Recognition of a Sphingomonas DUF2604 protein by a nanobody

A surface rich in asparagine, glutamine, serine and glycine poses a hard chemical problem: water already satisfies its polar groups, and it offers little hydrocarbon to bury. Such a site, built mostly from loops, lies on the DUF2604 domain-containing protein from Sphingomonas, the target of the nanobody followed here. All structures are computed, and every statement about binding is a prediction from a modelled interface, with nothing measured.

Target sequence: MSNSDNGHGGQDNKFEVTVSFNGINKPLEVNKNQAVQSVIPRALELFHQSGDTVGLFLGGTELQPHNSVEDSGITPGAVLILRPRQVRGG

Starting nanobody: QVQLVESGGGLVRTGGSLRLSCAASGSLFDIDSAKWYRQAPGLQREWIATILSSGITSYASSVEGRFTGSRENEETVYLYLNNLEPEDTAVYYCEVVNAYDFEKYWGQGTQVTVSS

Co-folded model of the target and the binder:
């Protein structure tokens, strides 16, 4: 196994996305290697929201915490939507 | 500077169990996510488990139900290997993303050998 990936190239992996909540947009810096689990709290904090009732979405699909930013298909300039999850009525 | 070390491998009979560990050392390390891979001789590396900092886990179908990952603390994760079969023989590697820089780190691997 090559160790060429250890601790190299960190600046190339960072980029800006937009988090949108109720039509209000705010920027967020992410890293392609970052687990989505650690992006979600940052997005919630931008809008003072709780993760209990809202989720973070790309193109209608809720992002999965275990996927990396890169594996989720998030690219520079992507718009991530923070919105309520659909829940049962009863 | 930052070192990632896998350990806990060894020789075990079919049906046996091992606990692998993946530990980071060095300054300022906090696991964002950890992934376990394995590579048998002549084969491509296979993803087998992901452990998030929250403790959420996911597994490849080949090991689900037999292997369990857990997070011990900010710098260490484990992989419990149960009901081992000869096909599980491989070098096991841990890849960690450090929450301080979001860079990937790998260890040297730990050999698991399962005899019949």
């Amino acid at each position: 196994m090559s160790n060429s990936d250890n601790g190299h190239g960190g600046q190339d992996n960072k980029f800006e996305v937009t988090v949108s909540f109720n039509g209000i947009n705010k920027p967020l810096e992410v890293n392609k290697n970052q687990a989505v689990q650690s992006v979600i709290p940052r997005a919630l904090e931008l809008f003072h929201q709780s993760g209990d009732t809202v989720g973070l979405f790309l193109g209608g699909t809720e992002l999965q915490p275990h996927n990396s930013v890169e594996d989720s298909g998030i690219t520079p300039g992507a718009v991530l939507i923070l919105r309520p999850r659909q829940v049962r009525g009863g | 500077q930052v070192q990632l070390v896998e350990s806990g491998g060894g020789l075990v009979r079919t049906g046996g169990s091992l606990r692998l560990s993946c530990a980071a050392s060095g300054s300022l390390f906090d696991i964002d996510s950890a992934k376990w891979y394995r590579q048998a001789p002549g084969l491509q590396r296979e993803w087998i488990a992901t452990i998030l900092s929250s403790g959420i886990t996911s597994y490849a179908s080949s090991v689900e139900g037999r292997f369990t990952g857990s997070r011990e603390n900010e710098e260490t994760v484990y992989l419990y290997l149960n009901n081992l079969e000869p096909e599980d023989t491989a070098v096991y590697y841990c890849e960690v993303v450090n929450a301080y820089d979001f860079e990937k780190y790998w260890g040297q691997g730990t050999q698991v050998t399962v005899s019949s």

Numbering runs sequentially along each chain, without an antibody scheme. Each variant is compared with the parent sequence, the best design up to that point.

Leu52Val, in the binder's CDR2, gives a predicted gain and is carried forward. Leucine rests against target Gln37, Pro65 and His66. Valine gives up the proline, while binder Ser54 now packs against target Gln37, so the shorter side chain may let the loop settle more closely.

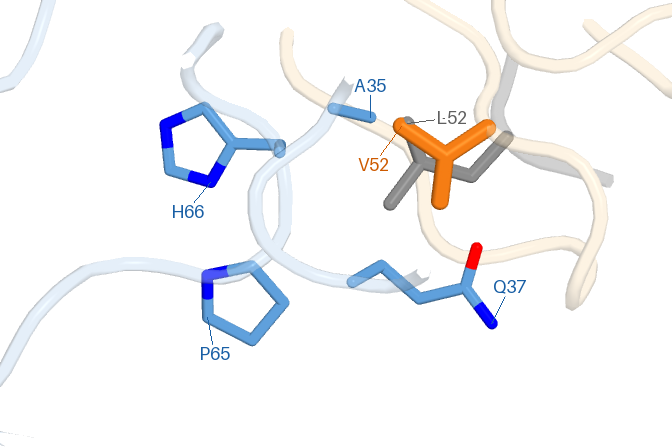
Leu52Val beside target Gln37, Pro65 and His66, with the old side chain gray, the new one orange and target residues blue. Dashes in these pictures mark polar contacts in a single prediction; the description keeps to bonds found in a majority of the models.

Asp32Val with Lys104Leu brings a large predicted loss. In the parent, the aspartate hydrogen-bonds to target Ser38 and the Ala35 backbone, and the lysine lies against target Asn33. The variant cannot be placed reliably, but valine's inability to form those bonds is a plausible cost.

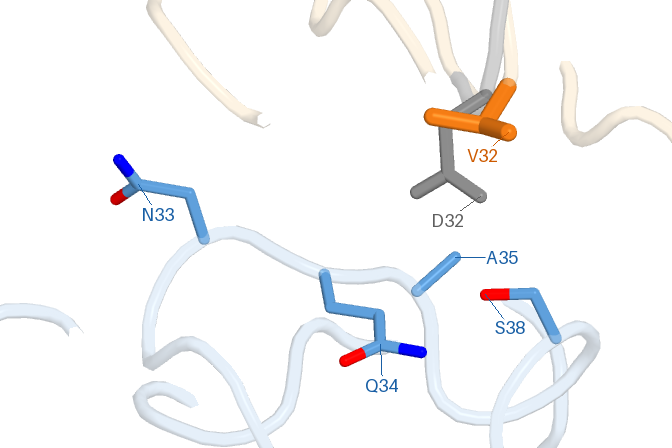
Asp32Val, overlaid on the parent's pose, near target Ala35 and Ser38.

Ser54Leu with Lys104Arg comes out behind in the prediction. Both enlarge side chains that already touch the target, at Gln37 and Asn33 respectively. Crowding is possible, although no dependable pose is available to show it.

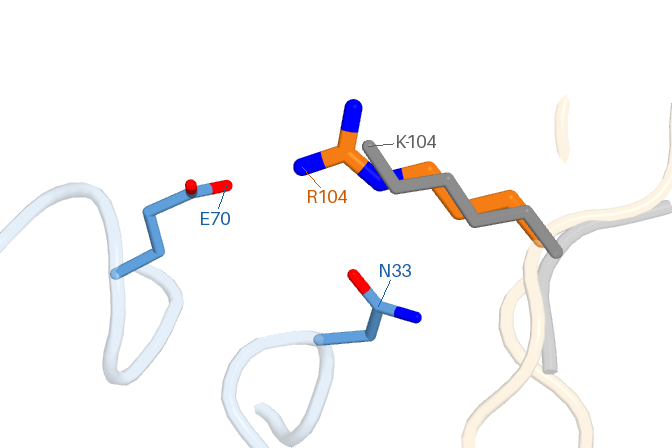
Lys104Arg, overlaid on the parent's pose, near target Asn33 and Glu70.

With Asp32Tyr and Lys35Arg, predicted affinity is much lower. The pair removes the hydrogen-bonding carboxylate and reshapes the cation that forms a salt bridge to target Asp71. The resulting geometry is uncertain, and either replacement could be responsible.

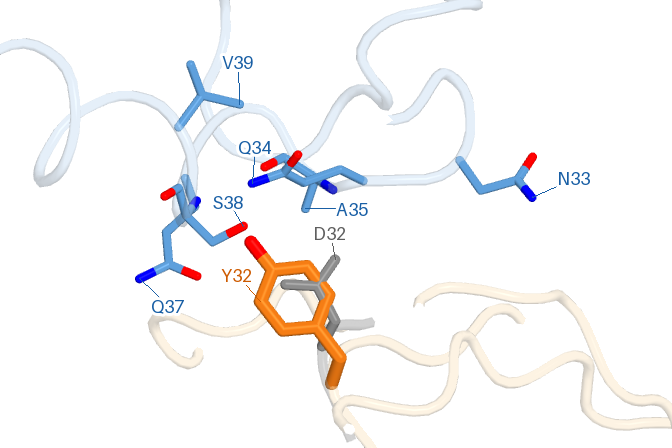
Asp32Tyr, overlaid on the parent's pose, near target Ala35, Gln37 and Ser38.

Val52Phe with Ser54Gly makes the modelled interaction weaker. Both original residues touch target Gln37, and the valine also meets target His66. A ring may be too bulky here, and glycine has no side chain to contribute, but the variant's placement is unresolved.

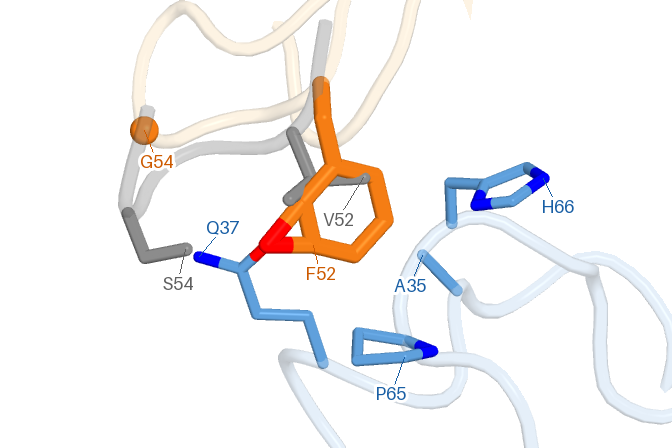
Val52Phe and Ser54Gly near target Gln37, Pro65 and His66.

Ser53His with Phe102His gives a predicted loss. The serine hydrogen-bonds to target Gln37, while the phenylalanine covers target Asn31 and Gln34 and bonds through its backbone to target Asn33. Histidine may imitate neither well, though the model settles on no trustworthy arrangement.

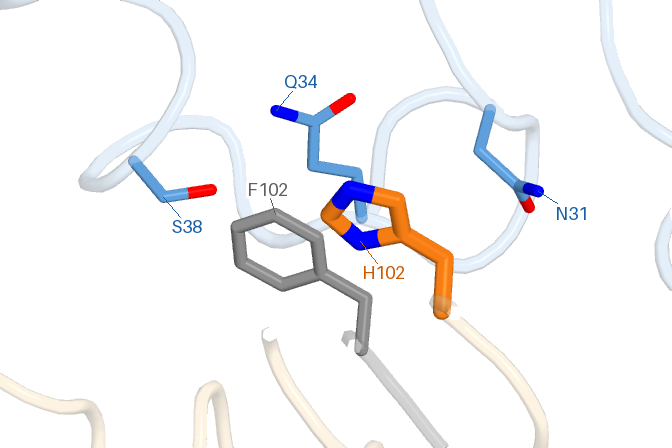
Phe102His near target Asn31, Gln34 and Ser38.

Ser58Val with Asp101Leu leaves predicted affinity about the same and is not kept. Valine touches target His66 as serine does, and leucine only grazes the target. The pose shifts, adding backbone hydrogen bonds from binder Lys104 and Trp106 to target Gly7 and Asn6 respectively, without evident net benefit.

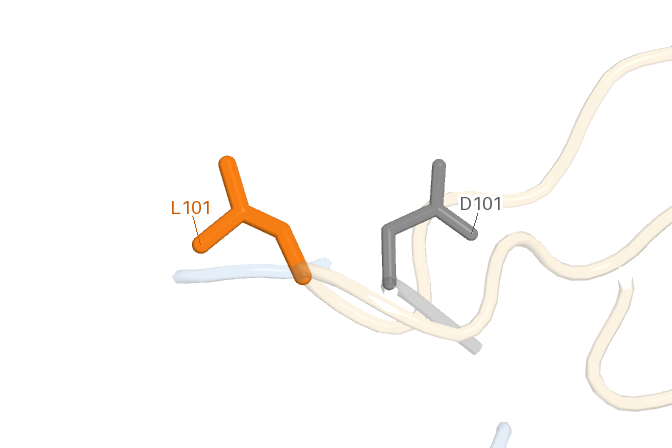
Asp101Leu, with no target residue close enough to be drawn.

Ser58Tyr alone comes out about level in the prediction, so the parent sequence stands. The ring maintains the contact with target His66, which binder Thr50 now also touches. Binder Ser54 leaves target Gln37, and these effects may cancel.

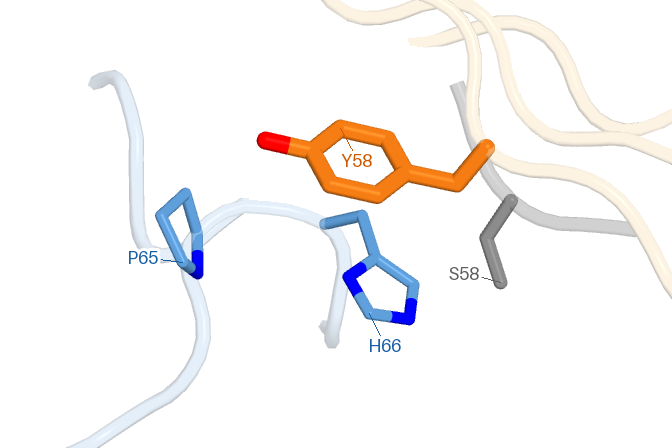
Ser58Tyr beside target Pro65 and His66.

Val52Phe with Gly55Asp falls far behind in the prediction. No reliable pose emerges. Phenylalanine may again overfill the space valine occupies against target Gln37 and His66, while the glycine, which has no steady contact, could matter for the loop's shape.

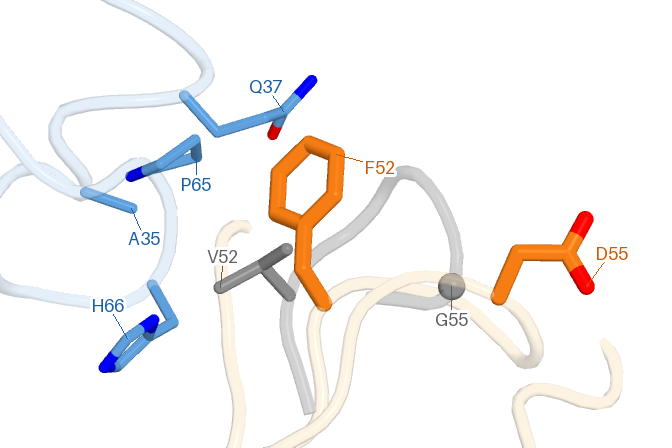
Val52Phe and Gly55Asp, overlaid on the parent's pose, near target Gln37 and His66.

Ser58Tyr with Glu103Ala comes out ahead in the prediction and becomes the parent sequence. The glutamate only brushes target Asn13 and Asn33, whereas alanine, in a shifted pose, fits against target Gly7 and His8. Binder Lys104 gains a backbone-to-backbone hydrogen bond with that glycine, and binder Tyr105 packs against it. The new tyrosine stays on target His66 and is neutral alone, which points to the alanine, perhaps because a small uncharged residue lets the target's N-terminal segment approach.

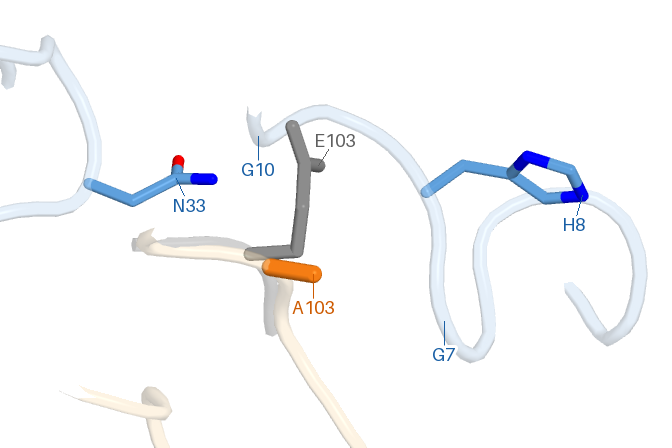
Glu103Ala near target Gly7 and His8, with the earlier binder overlaid on the new pose.

Lys35Trp with Ile56Phe produces a large predicted gain, and both are retained. Tryptophan trades the salt bridge to target Asp71 for packing against target Ala35 and Ser68 and a hydrogen bond to the target's His66 backbone. Phenylalanine reaches target Gln37 and Asp52, where isoleucine has no steady partner, and binder Tyr58 now packs against and hydrogen-bonds to that glutamine. The binder loses hydrogen bonds from Asp32 to target Ala35 and from Ser53 to target Gln37, along with Val52's contact on target His66. Broad aromatic faces seem to repay these losses, though neither ring can be credited separately.

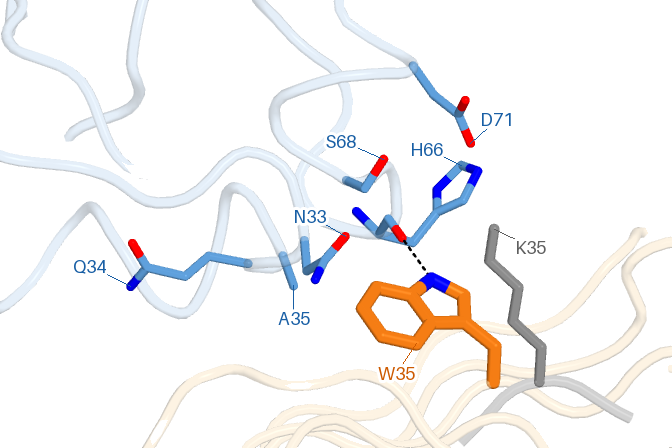
Lys35Trp among target Ala35, His66, Ser68 and Asp71.

With Phe56Leu and Phe102Leu, the modelled interaction gets much weaker. Binder Leu102 preserves the old contacts, but Leu56 scarcely reaches target Gln37. As the pose shifts, binder Tyr58 also releases that glutamine, and binder Asp32 loses its bond to target Ser38. The rings may therefore help hold other groups in register.

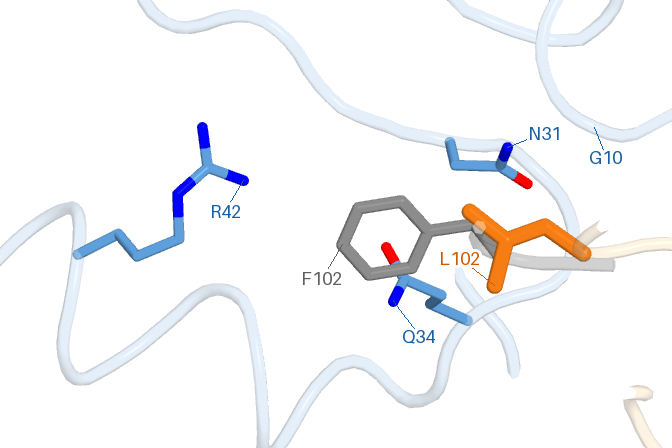
Phe102Leu near target Asn31 and Gln34.

Val52Leu with Asp101Leu lowers predicted affinity sharply. The leucines touch target Gln37 and Gly10 respectively, and new polar contacts form with target Glu70 and Asp71. However, binder Asp32 loses its bond to target Ser38, and binder Tyr58 and Ala103 lose packing on target Gln37 and Gly7. The earlier advantage of valine makes the longer residue at 52 the likelier cause.

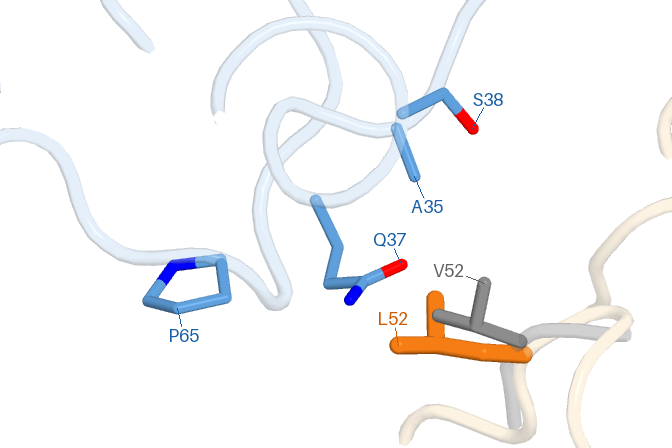
Val52Leu near target Ala35, Gln37, Ser38 and Pro65.

Asp101Asn with Phe102Val gives a large predicted loss, and the complex cannot be modelled with confidence. The aspartate only skims the target, so suspicion falls on removing the ring that covers target Asn31 and Gln34.

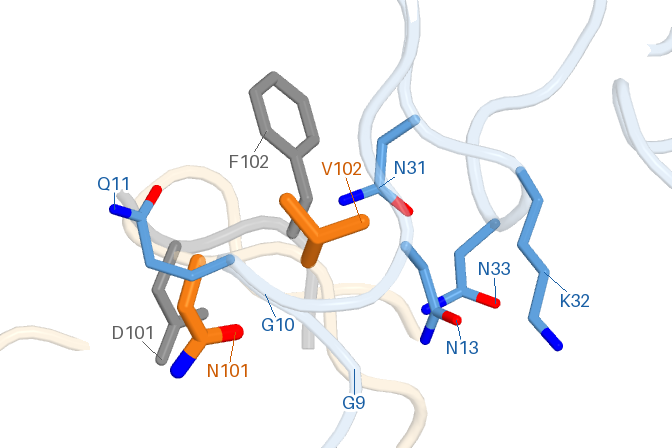
Phe102Val and Asp101Asn, overlaid on the parent's pose, near target Gly10, Asn31 and Asn33.

Tyr58Asn with Asp101Gln comes out far behind in the prediction. Asparagine still touches target His66 but lacks tyrosine's hydrogen bond to target Gln37 and its packing on that residue and Pro65. Binder position 101 stays peripheral, so the missing ring probably dominates, despite an added contact between binder Trp35 and target Gln34.

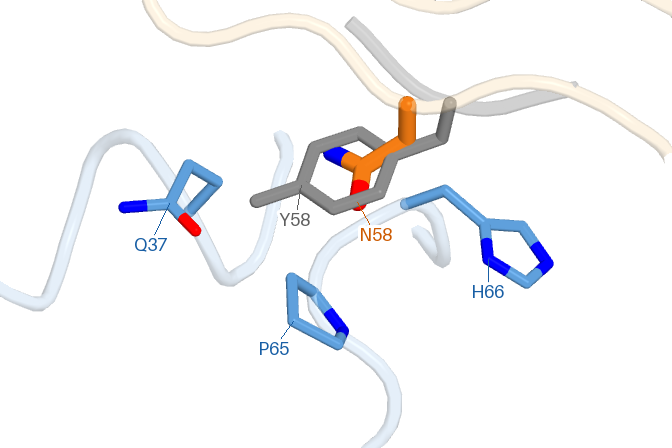
Tyr58Asn beside target Gln37, Pro65 and His66.

Leu28Ile makes no appreciable difference to the prediction and is not adopted. Neither isomer has a lasting contact with the target from this CDR1 position.

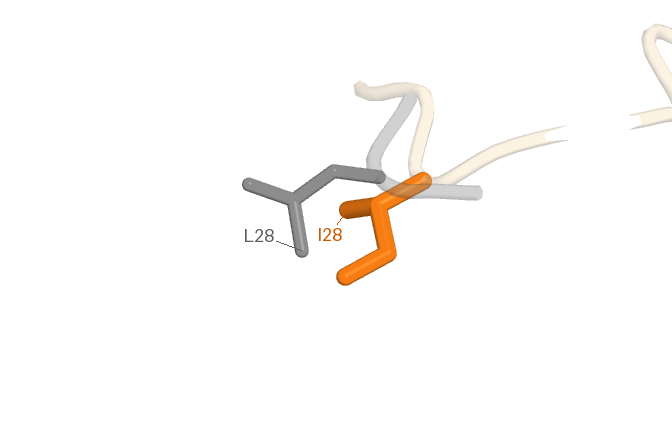
Leu28Ile, with no target residue near enough to be drawn.

For Phe102Tyr with Tyr105Arg, predicted affinity is much lower. Both positions keep their partners, so local contacts do not explain the result. Farther away, binder Asp32 and Tyr58 lose their hydrogen bonds to target Ser38 and Gln37, and binder Phe56 leaves that glutamine, suggesting a disturbance that spreads across the interface.

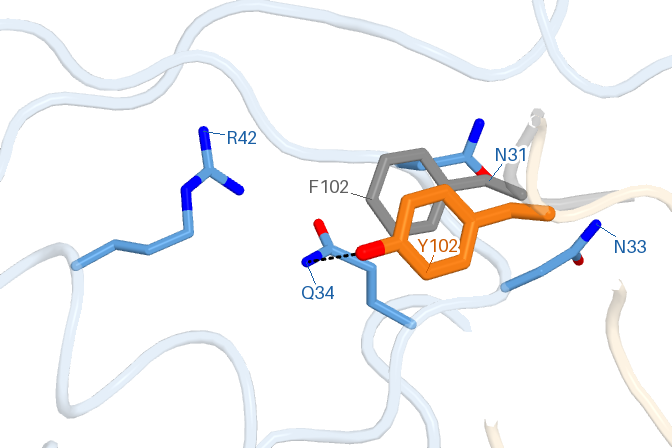
Phe102Tyr near target Asn31, Asn33 and Gln34.

Ser54Gly with Asp101Asn makes the modelled interaction stronger, and both are kept. Binder position 54 has no steady contact before or after. The asparagine grazes target Gly9 and Gln11 in addition to Gly10 and Asn31. Such light contacts explain little, although a freer CDR2 turn or the removal of a charge might help.

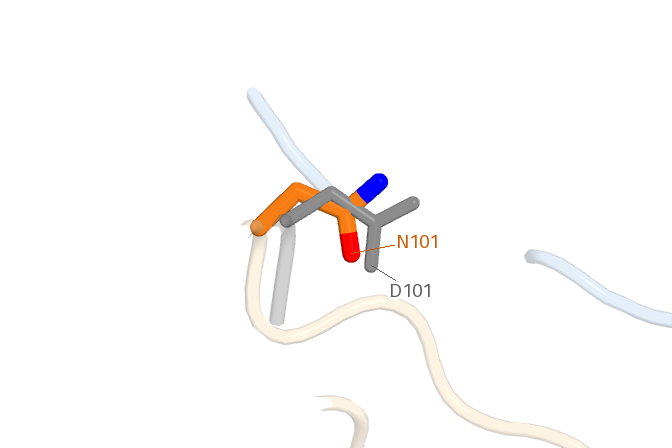
Asp101Asn, with no target residue within drawing distance.

This last variant is the best design overall, far ahead of the starting nanobody in the prediction and with a confidently modelled interface. It carries Lys35Trp, Leu52Val, Ser54Gly, Ile56Phe, Ser58Tyr, Asp101Asn and Glu103Ala.

Final sequence: QVQLVESGGGLVRTGGSLRLSCAASGSLFDIDSAWWYRQAPGLQREWIATIVSGGFTYYASSVEGRFTGSRENEETVYLYLNNLEPEDTAVYYCEVVNAYNFAKYWGQGTQVTVSS

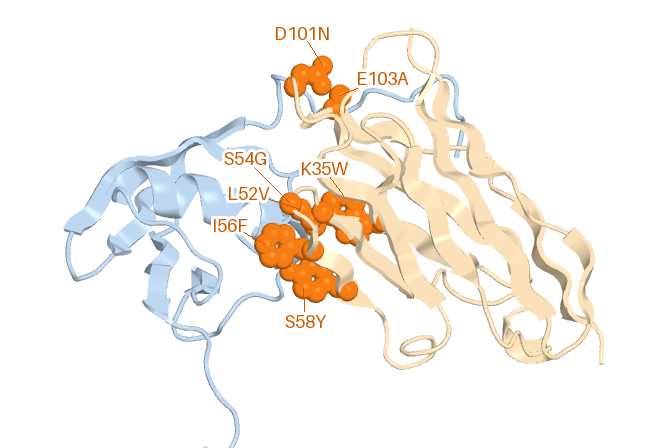
The final complex, with the target pale blue, the binder pale orange and side chains that differ from the start as orange spheres.

Against this polar site, the predictions favor aromatic packing supported by hydrogen bonds. Binder Trp35, Phe56 and Tyr58 cover the patch formed by target Ala35, Gln37, Pro65, His66 and Ser68, alongside a compact valine at 52 and an aspartate at 32 that bonds to target Ser38. In CDR3 they favor phenylalanine at 102, over target Asn31 and Gln34, and a small residue at 103, with binder Lys104, Tyr105 and Trp106 holding the target's N-terminal segment through backbone bonds and packing. They disfavor variants that enlarge binder position 52, remove Asp32, shrink the rings at 56 or 58, or replace Phe102, although each of these cautions rests largely on paired replacements.